# A nanobody against the deubiquitinase MINDY

The starting design is a 118-residue nanobody that meets its target, the eukaryotic ubiquitin carboxyl-terminal hydrolase MINDY, with all three CDR loops and part of its framework. Every structure here is computed rather than measured, as is every verdict on whether an edit helps, hurts or preserves binding.

Target sequence: MQCVFWLQFEGDGRSGCILLLYSAILTRTIKKVISDMDEPTNRLMGAHGYCTQEMVNLLMTGRAASNAFDNVIELDSGGGKKMLLKGIDRQSDIGLLSLFEHYGSCQVGGNFKTPRLPIWVVCSESHFSVLFSLDKDLLTDCKKFDLYYYDGLARQDEEIRLTVECPEYDEGDLVPPLELVIRTRWKKATVSWNGSDPIL

Starting nanobody: QVQLVESGGGLVQAGGSLRLSCVVSGSFSSGVIMGWYRQAPGKQRELVAAILSSGKTKYVDSVKGRFTISKDNAKKTVYLQMNSLKPEDTADYFCNLYMISSGNTEVWGQGTQVTVSS

Structure prediction before any mutation:
């Protein structure tokens, strides 16, 4: 079974990604996907074919919540009406870190930042990539540790190993976007690329 | 401390327009939701419009198509453009800031009075 799914993702026609998305939608049901969203007119795909947060959340959690923060926020509207802003209601298996949180255009909650597995999808301006750790003891204090980076769009001939260390953040003018993403989870961390050229 | 200062209220005839402004001072470390609320005499405060950090907007049904919430991040200002005003829009209008990561903390402005005469 798993070998068949692997071939669908890497084979000609690229139908595996479409089938995965359809499977996620149909498993949740269309009505529930619509009701997961803050508005029934929200969409899984943006005007230019970009993934919306709803699509990302559907694929990562099985629910198409509109927001990446934790739980539901109810804004008090008086008169018995509520505005609901729906986020992530439980710890995910795989996490999410976003450059857009650094820019202030979204908030990523603890359910995504502290997943059950030390694996994060990284959302940047143009694409997604992966950070992971081989050390499951990464959970508590900011200290010195390694993360491994994989970017399917980059030509990676070798492993990219990042050493993250928390005394003080350097204030240089040129900060790689991946370091900014890492700092959304590990505040004030410094990052060593261990001989790799930083990806800008 | 975060502070909110509203301006732009006043007296206007029915069918007229006003633009309310809310200037945010201070700093905060989390995502926010900005909103406008209103309170008519003897009534409870009600949401009018909200704008998320992403720029997405929400409106109550009574103002859809007439009011527009917007923000200018560089000026730290949130606006409420109110068009086609009706006497029932007469109220004190309050700016609100909702801080998502700070235990769902809210900050309120002092309010600005809008009076719509027929």
């Amino acid at each position: 079974m798993q070998c068949v799914f692997w071939l669908q993702f890497e084979g000609d026609g690229r139908s595996g990604c479409i089938l995965l998305l359809y499977s996620a939608i149909l498993t949740r049901t269309i009505k529930k996907v619509i009701s997961d969203m803050d508005e029934p007119t929200n969409r899984l795909m943006g005007a230019h074919g970009y993934c919306t947060q709803e699509m990302v959340n559907l694929l990562m959690t099985g629910r198409a919540a509109s927001n990446a923060f934790d739980n539901v926020i109810e804004l008090d509207s008086g008169g018995g009406k509520k505005m609901l802003l729906k986020g992530i209601d439980r710890q995910s298996d795989i996490g999410l870190l976003s450059l857009f949180e650094h820019y202030g255009s979204c908030q990523v909650g603890g359910n995504f930042k502290t997943p059950r597995l030390p694996i994060w999808v990284v959302c940047s301006e143009s694409h997604f990539s992966v950070l992971f750790s081989l050390d499951k003891d990464l959970l508590t204090d900011c200290k010195k540790f390694d993360l491994y980076y994989y970017d399917g769009l980059a030509r990676q001939d070798e492993e990219i190993r990042l050493t993250v260390e928390c005394p003080e953040y350097d204030e240089g003018d040129l900060v790689p976007p991946l370091e900014l993403v890492i700092r959304t989870r590990w505040k004030k961390a410094t990052v060593s690329w261990n001989g790799s050229d930083p990806i800008l | 401390q975060v502070q909110l200062v509203e301006s732009g209220g006043g007296l206007v005839q029915a069918g007229g327009s006003l633009r309310l402004s809310c200037v945010v001072s201070g700093s905060f470390s989390s995502g926010v939701i900005m909103g406008w609320y209103r309170q008519a005499p003897g009534k409870q405060r009600e949401l009018v419009a909200a704008i998320l950090s992403s720029g997405k907007t929400k409106y109550v049904d009574s103002v859809k198509g007439r009011f527009t919430i917007s923000k200018d991040n560089a000026k730290k200002t949130v606006y409420l453009q109110m068009n086609s005003l009706k006497p029932e829009d007469t109220a004190d209008y309050f700016c609100n800031l909702y801080m998502i990561s700070s235990g769902n903390t809210e900050v309120w402005g002092q309010g600005t009075q809008v009076t719509v005469s027929s």

Residues are numbered sequentially along each chain, without an antibody numbering scheme.

The nanobody lies across a hydrophobic patch on the target's strands. I33 in CDR1 rests on target I73 and L85, L52 in CDR2 also meets L85, and framework L47 covers target S77 and M83. From CDR3, Y98 leans on target I73, while I100 fits against target F69, I73 and Q107.

Polar contacts surround this patch. The nanobody's K56 forms a salt bridge with target E54, and its K58 forms one with target E39 while lying along M83. Its S53 sits against target S105, and the backbone of its G31 hydrogen-bonds to target Q107.

Each variant is made from the best design so far, called the baseline, and compared with it. All edits are to the nanobody.

## CDR2, the acidic loop and the strands

The first variant combines K58R in CDR2 with S101E in CDR3, and computed binding goes up. R58 keeps the salt bridge to target E39 and the contact with M83. It also spreads over target D38, E39 and L85 and hydrogen-bonds to the backbones of D38 and L84. Arginine's flat guanidinium group can donate hydrogen bonds in several directions, which plausibly suits this junction of acidic loop and strand.

At position 101, serine had no stable partner. The glutamate hydrogen-bonds to target Q107, although it also comes near a like charge, the target's own E101. Either edit could contribute to the gain, and both enter the baseline.

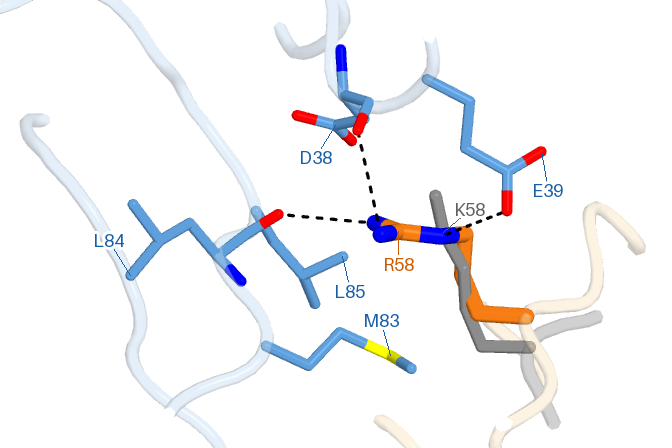
K58R is shown with target D38, E39, M83, L84 and L85, with the old side chain in gray, the new one in orange and target residues in blue. Each close-up shows one of several predicted models, with close polar atoms joined by dashes; the discussion ignores those that don't recur across predictions.

L52R with R58L exchanges a leucine and an arginine within CDR2, and computed binding falls steeply. R52 still touches target L85 and adds a salt bridge to D38 and a hydrogen bond to N67. L58, however, retains only the contact with target M83. The new polar contacts apparently cannot replace those lost at 58, and a charge beside the hydrophobic patch may carry its own cost. The baseline stands.

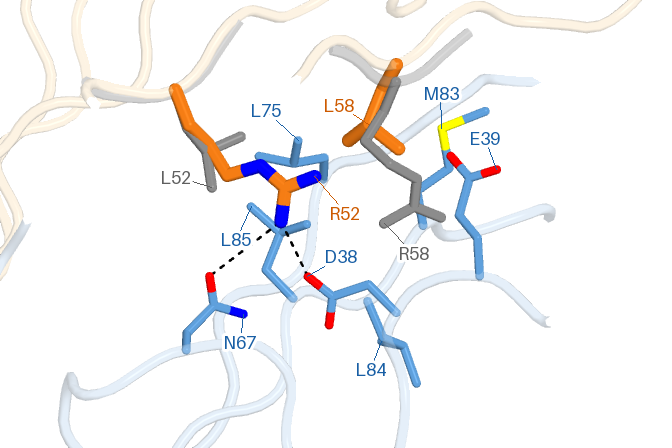
R58L and L52R appear with target D38, E39, N67, L75, M83, L84 and L85.

With G31N, L52S and S53Q together, computed binding drops far below the baseline. The model cannot place this nanobody reliably, so there are no new contacts to interpret. The old ones suggest possible costs: serine has little of the nonpolar surface that L52 offered target L85, and asparagine adds bulk where the G31 backbone met target Q107.

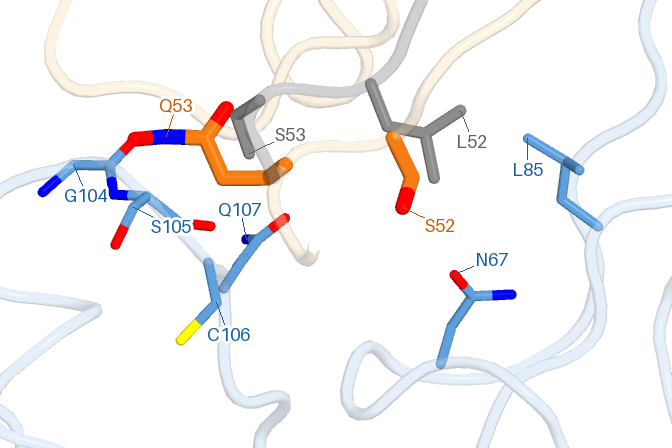
S53Q and L52S are drawn with target N67, L85 and G104 to Q107.

The next variant carries L52F, R58S and I100V, and it too sends computed binding sharply down. Its position on the target is also uncertain. The edits change the shape that met target L85, remove the charge that paired with E39, and trim the side chain that reached F69, I73 and Q107. Their separate effects cannot be told apart.

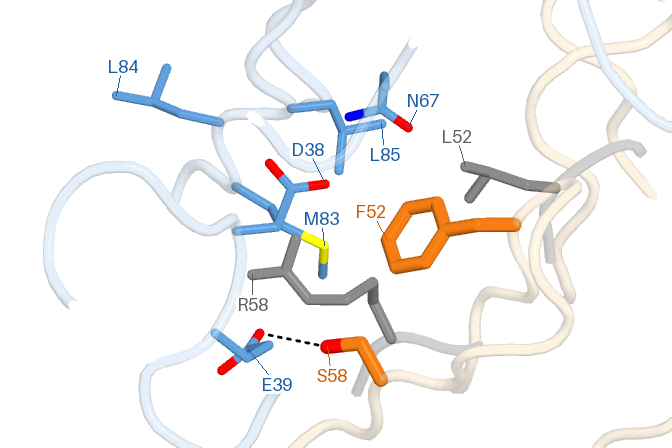
R58S and L52F are shown with target D38, E39, N67, M83, L84 and L85.

Pairing G31S with R58S brings a large fall in computed binding. S31 touches target Q107 and hydrogen-bonds to it, as the glycine backbone did before. S58 reaches only target M83, giving up the salt bridge and the bonds to the target backbone. That loss is the more visible explanation, although the added side chain at 31 may also matter. Neither edit is kept.

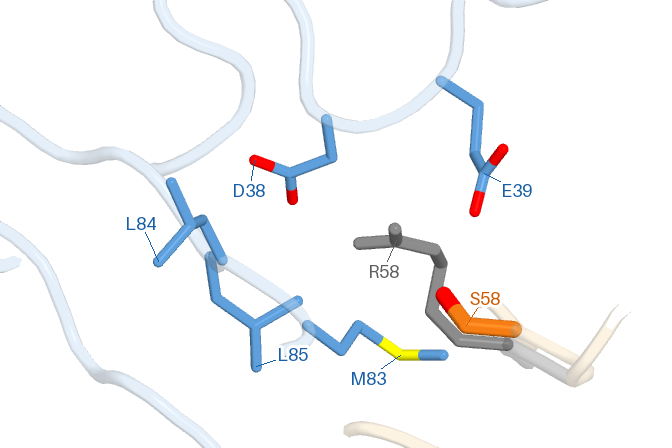
R58S appears with target D38, E39, M83, L84 and L85.

## The CDR2 turn and the hydrophobic patch

Computed binding rises when F28Y in CDR1 joins S54N and K56R in CDR2. Position 28 has no lasting target contact with either ring. S54 only grazed target S105, whereas N54 forms a backbone-to-backbone hydrogen bond with it, perhaps because asparagine favors a suitable turn conformation. R56 preserves the salt bridge to target E54, and the close approach between nanobody E101 and target E101 disappears. No single edit can be credited, and all three are carried into the new baseline.

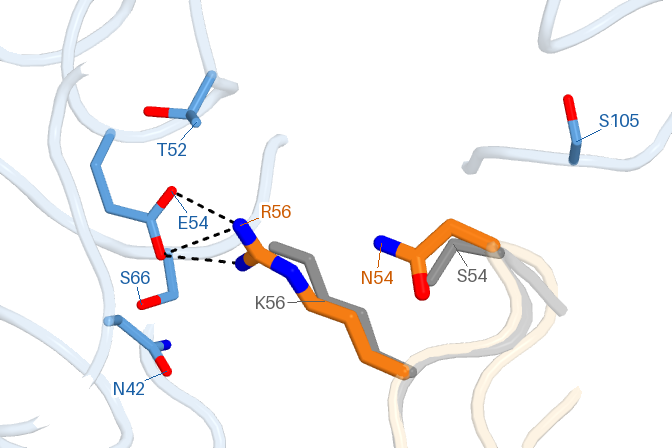
K56R and S54N are drawn with target N42, T52, E54, S66 and S105.

S53F and I100F introduce two aromatic rings, and computed binding goes down a long way. Where serine met target S105, F53 also reaches F69, C106 and Q107. F100 touches the same target residues as isoleucine did. Elsewhere, G31 loses its hydrogen bond to target Q107, and I33 loses contact with target I73 and L85. The rings probably hold CDR1 off the surface, so a locally larger contact comes at the expense of the overall fit.

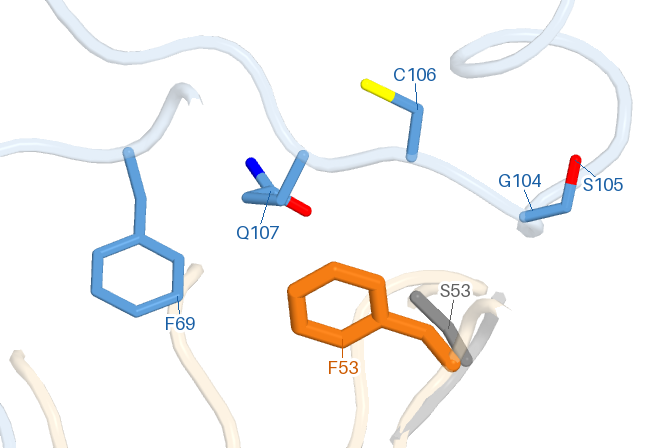
S53F is shown with target F69 and G104 to Q107.

For R58S with Y59Q, both in CDR2, computed binding declines. Serine this time hydrogen-bonds to target E39 and stays against M83, but it lacks arginine's charge and its reach to D38, L84 and L85. Q59 gives up the tyrosine's light touch on target M83. A short polar side chain seems only a partial substitute at 58, and the baseline is retained.

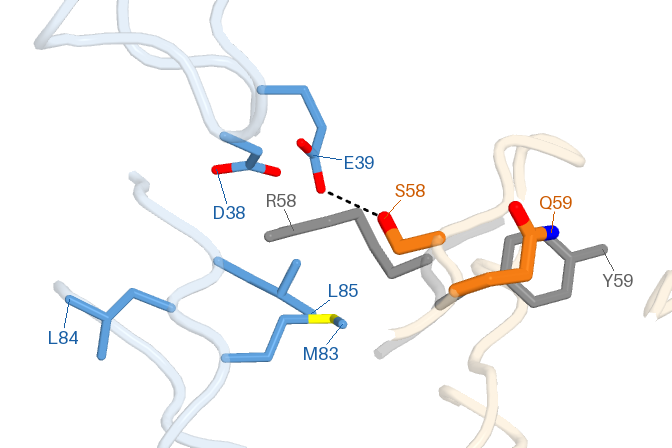
R58S and Y59Q appear with target D38, E39, M83, L84 and L85.

Two CDR3 edits, Y98V and I100F, lower computed binding. Valine no longer reaches target I73, which the tyrosine ring covered, while F100 again meets target F69, I73 and Q107. Lost hydrophobic contact at 98 is a plausible cause, though phenylalanine may also fit less well at 100. The fall is smaller than when I100F accompanied S53F, which hints that the ring at 53 was an additional burden there.

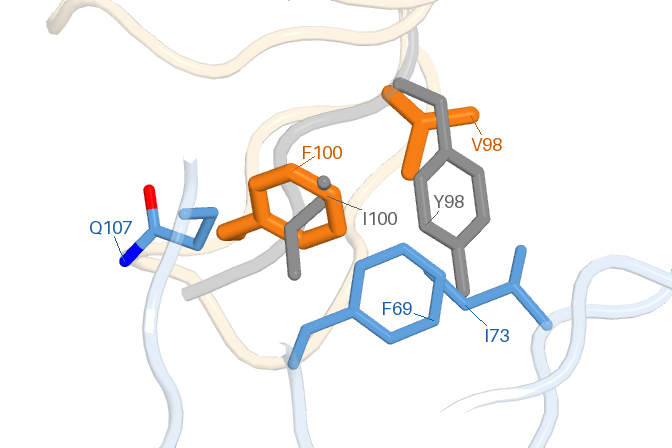
I100F and Y98V are drawn with target F69, I73 and Q107.

## The target loop from E101 to Q107

After S53D and N54G in CDR2, computed binding is essentially unchanged. D53 stays against target S105 and adds a contact with G104. G54 keeps the backbone hydrogen bond to target S105, so that bond does not require an asparagine side chain. The turn tolerates this pair of small residues, but without a clear gain the baseline keeps S53 and N54.

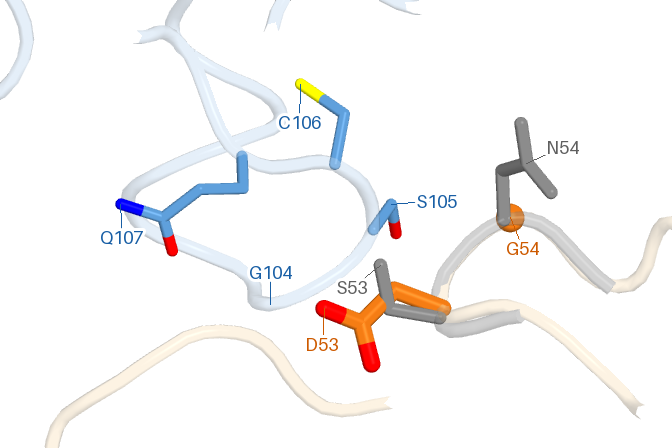
S53D and N54G are shown with target G104, S105, C106 and Q107.

G31D in CDR1 with Y59G in CDR2 takes computed binding down. D31 touches target Q107 but lacks the glycine's backbone hydrogen bond, and it places a negative charge near target E101. Repulsion in place of a hydrogen bond is a likely cost. Position 59 still brushes target M83, although glycine could make the nanobody's own backbone less stable.

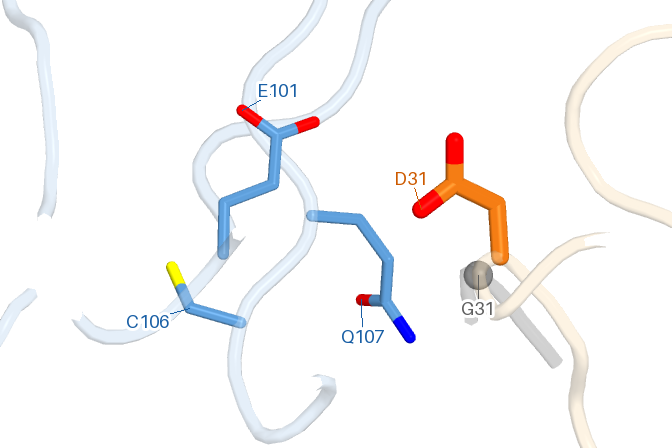
G31D appears with target E101, C106 and Q107.

A steep drop in computed binding follows I33M, S53W and N54L. M33 keeps the contacts with target I73 and L85, and L54 keeps the backbone bond to S105. W53, however, leaves target S105 for N67, F69 and C106, and the whole nanobody shifts. G31 loses its bond to target Q107, while framework L47 loses both a contact with target L75 and a backbone hydrogen bond with D76, which it has in the baseline. As with phenylalanine, a large ring at 53 may act as a wedge, though this variant does not isolate it.

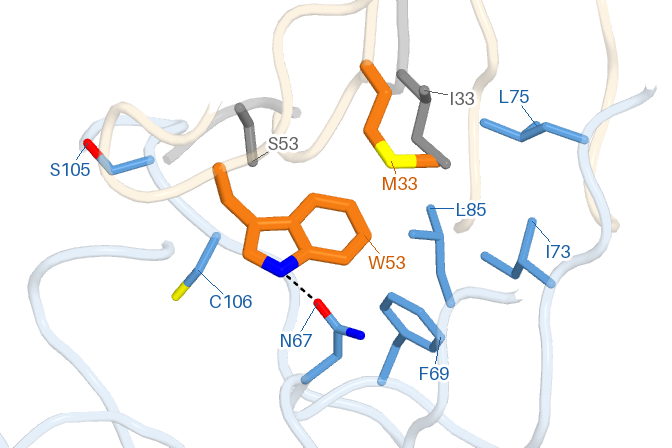
S53W and I33M are drawn with target N67, F69, I73, L75, L85, S105 and C106.

The combination of S30N, S53N and N54D reduces computed binding. In CDR1, S30 only skimmed target Q107, whereas N30 touches G104 and hydrogen-bonds to the backbone of target E101. N53 remains against target S105, and R56 gains a bond to the backbone of target S66. D54, though, loses the backbone bond to S105. That loss may outweigh the additions, but the contacts alone do not settle it.

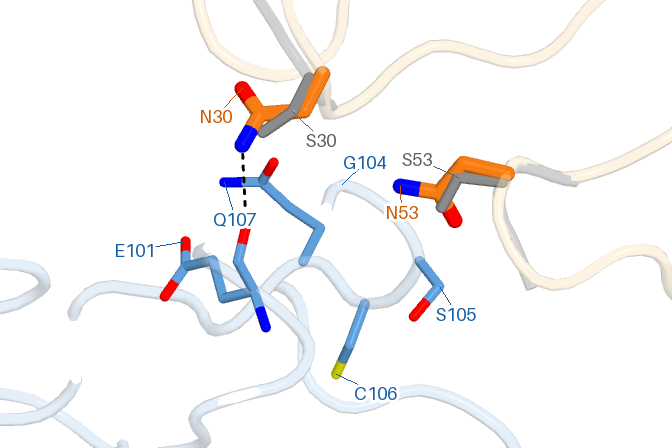
S53N and S30N are shown with target E101 and G104 to Q107.

When S30R, R56G and I100V are made together, computed binding goes down markedly. R30 lies against target H102 and G104 and bonds to the H102 backbone, and V100 keeps isoleucine's partners. Glycine at 56 abolishes the salt bridge to target E54. G31 also loses its bond to target Q107, and R58 gains a salt bridge with target D38 but loses its bond to the L84 backbone. New contacts at the rim apparently do not repay the loss of established ones, and the baseline holds.

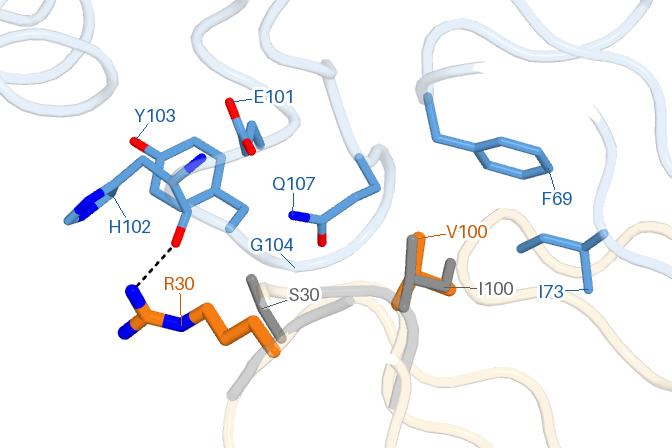
I100V and S30R appear with target F69, I73, E101 to G104 and Q107.

## The basic side chains of CDR2

R56K and R58K preserve both positive charges, yet computed binding falls by a wide margin. K56 still pairs with target E54, and K58 forms salt bridges with target D38 and E39. K58 also stays on target M83, but loses the bond to the L84 backbone and the broader contact extending to L85. Charge alone is evidently insufficient in the model, and arginine's shape and hydrogen bonding probably matter. The contacts do not show whether lysine costs anything at 56.

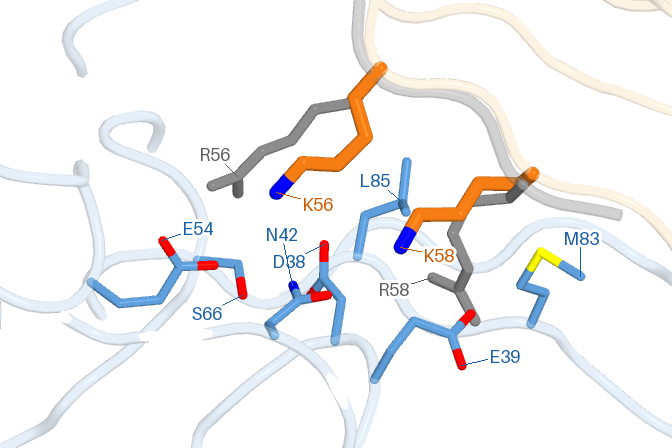
R58K and R56K are drawn with target D38, E39, N42, E54, S66, M83 and L85.

R58K with E101S restores two starting residues, and computed binding goes down. Here lysine keeps most of arginine's contacts but bonds to the backbone of target D38 instead of L84. S101 gives up the glutamate's glancing contact with target Q107. Farther away, the backbone bonds from G31 to target Q107 and from N54 to target S105 both vanish, suggesting that these edits affect how the other loops sit. The result agrees with the first variant, again without separating the two positions.

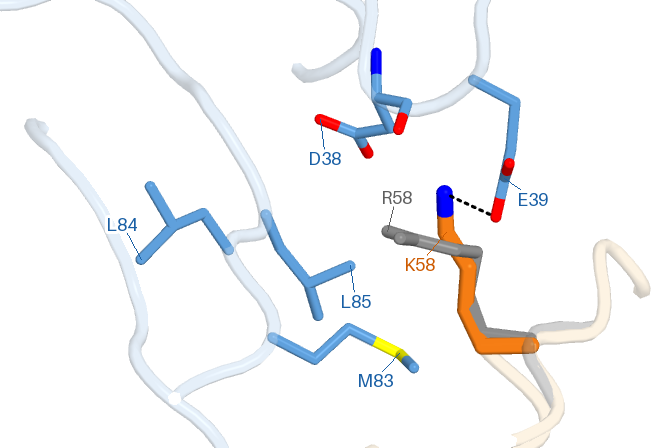
R58K is shown with target D38, E39, M83, L84 and L85.

## The complete interface

The best design is the baseline established by the sixth variant, carrying F28Y, S54N, K56R, K58R and S101E. Its computed binding is far above that of the starting design, and its interface is predicted with confidence.

Final nanobody: QVQLVESGGGLVQAGGSLRLSCVVSGSYSSGVIMGWYRQAPGKQRELVAAILSNGRTRYVDSVKGRFTISKDNAKKTVYLQMNSLKPEDTADYFCNLYMIESGNTEVWGQGTQVTVSS

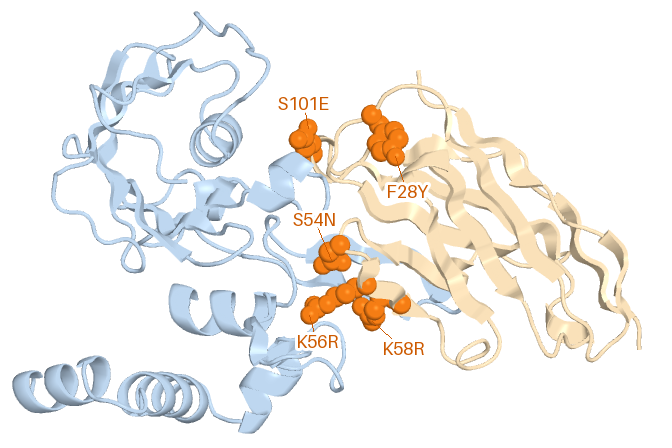
The final complex shows the target in pale blue and the nanobody in pale orange, with side chains that differ from the start as orange spheres.

The predictions favor a binder that covers the target's hydrophobic patch of F69, I73, L75, M83 and L85 with well-fitting side chains. In this nanobody these are I33, L47, L52, Y98 and I100, with L47 also making a backbone bond to target D76. Beside the patch, they favor arginine at 58, which pairs with target E39, bonds to the L84 backbone and lies across the neighboring side chains. Position 56 is best kept basic to meet target E54, with arginine again the better-supported choice.

Along the target loop containing S105 and Q107, the predictions favor close backbone contact: glycine at 31, a small residue such as serine or aspartate at 53, and a turn at 54 that hydrogen-bonds to S105, as it does with asparagine or glycine. They argue against large rings at 53, an acidic residue at 31 near target E101, and any replacement of R58 by lysine, leucine or serine. Because every variant combines edits, these preferences are inferences, and those that recur across several variants are the best supported.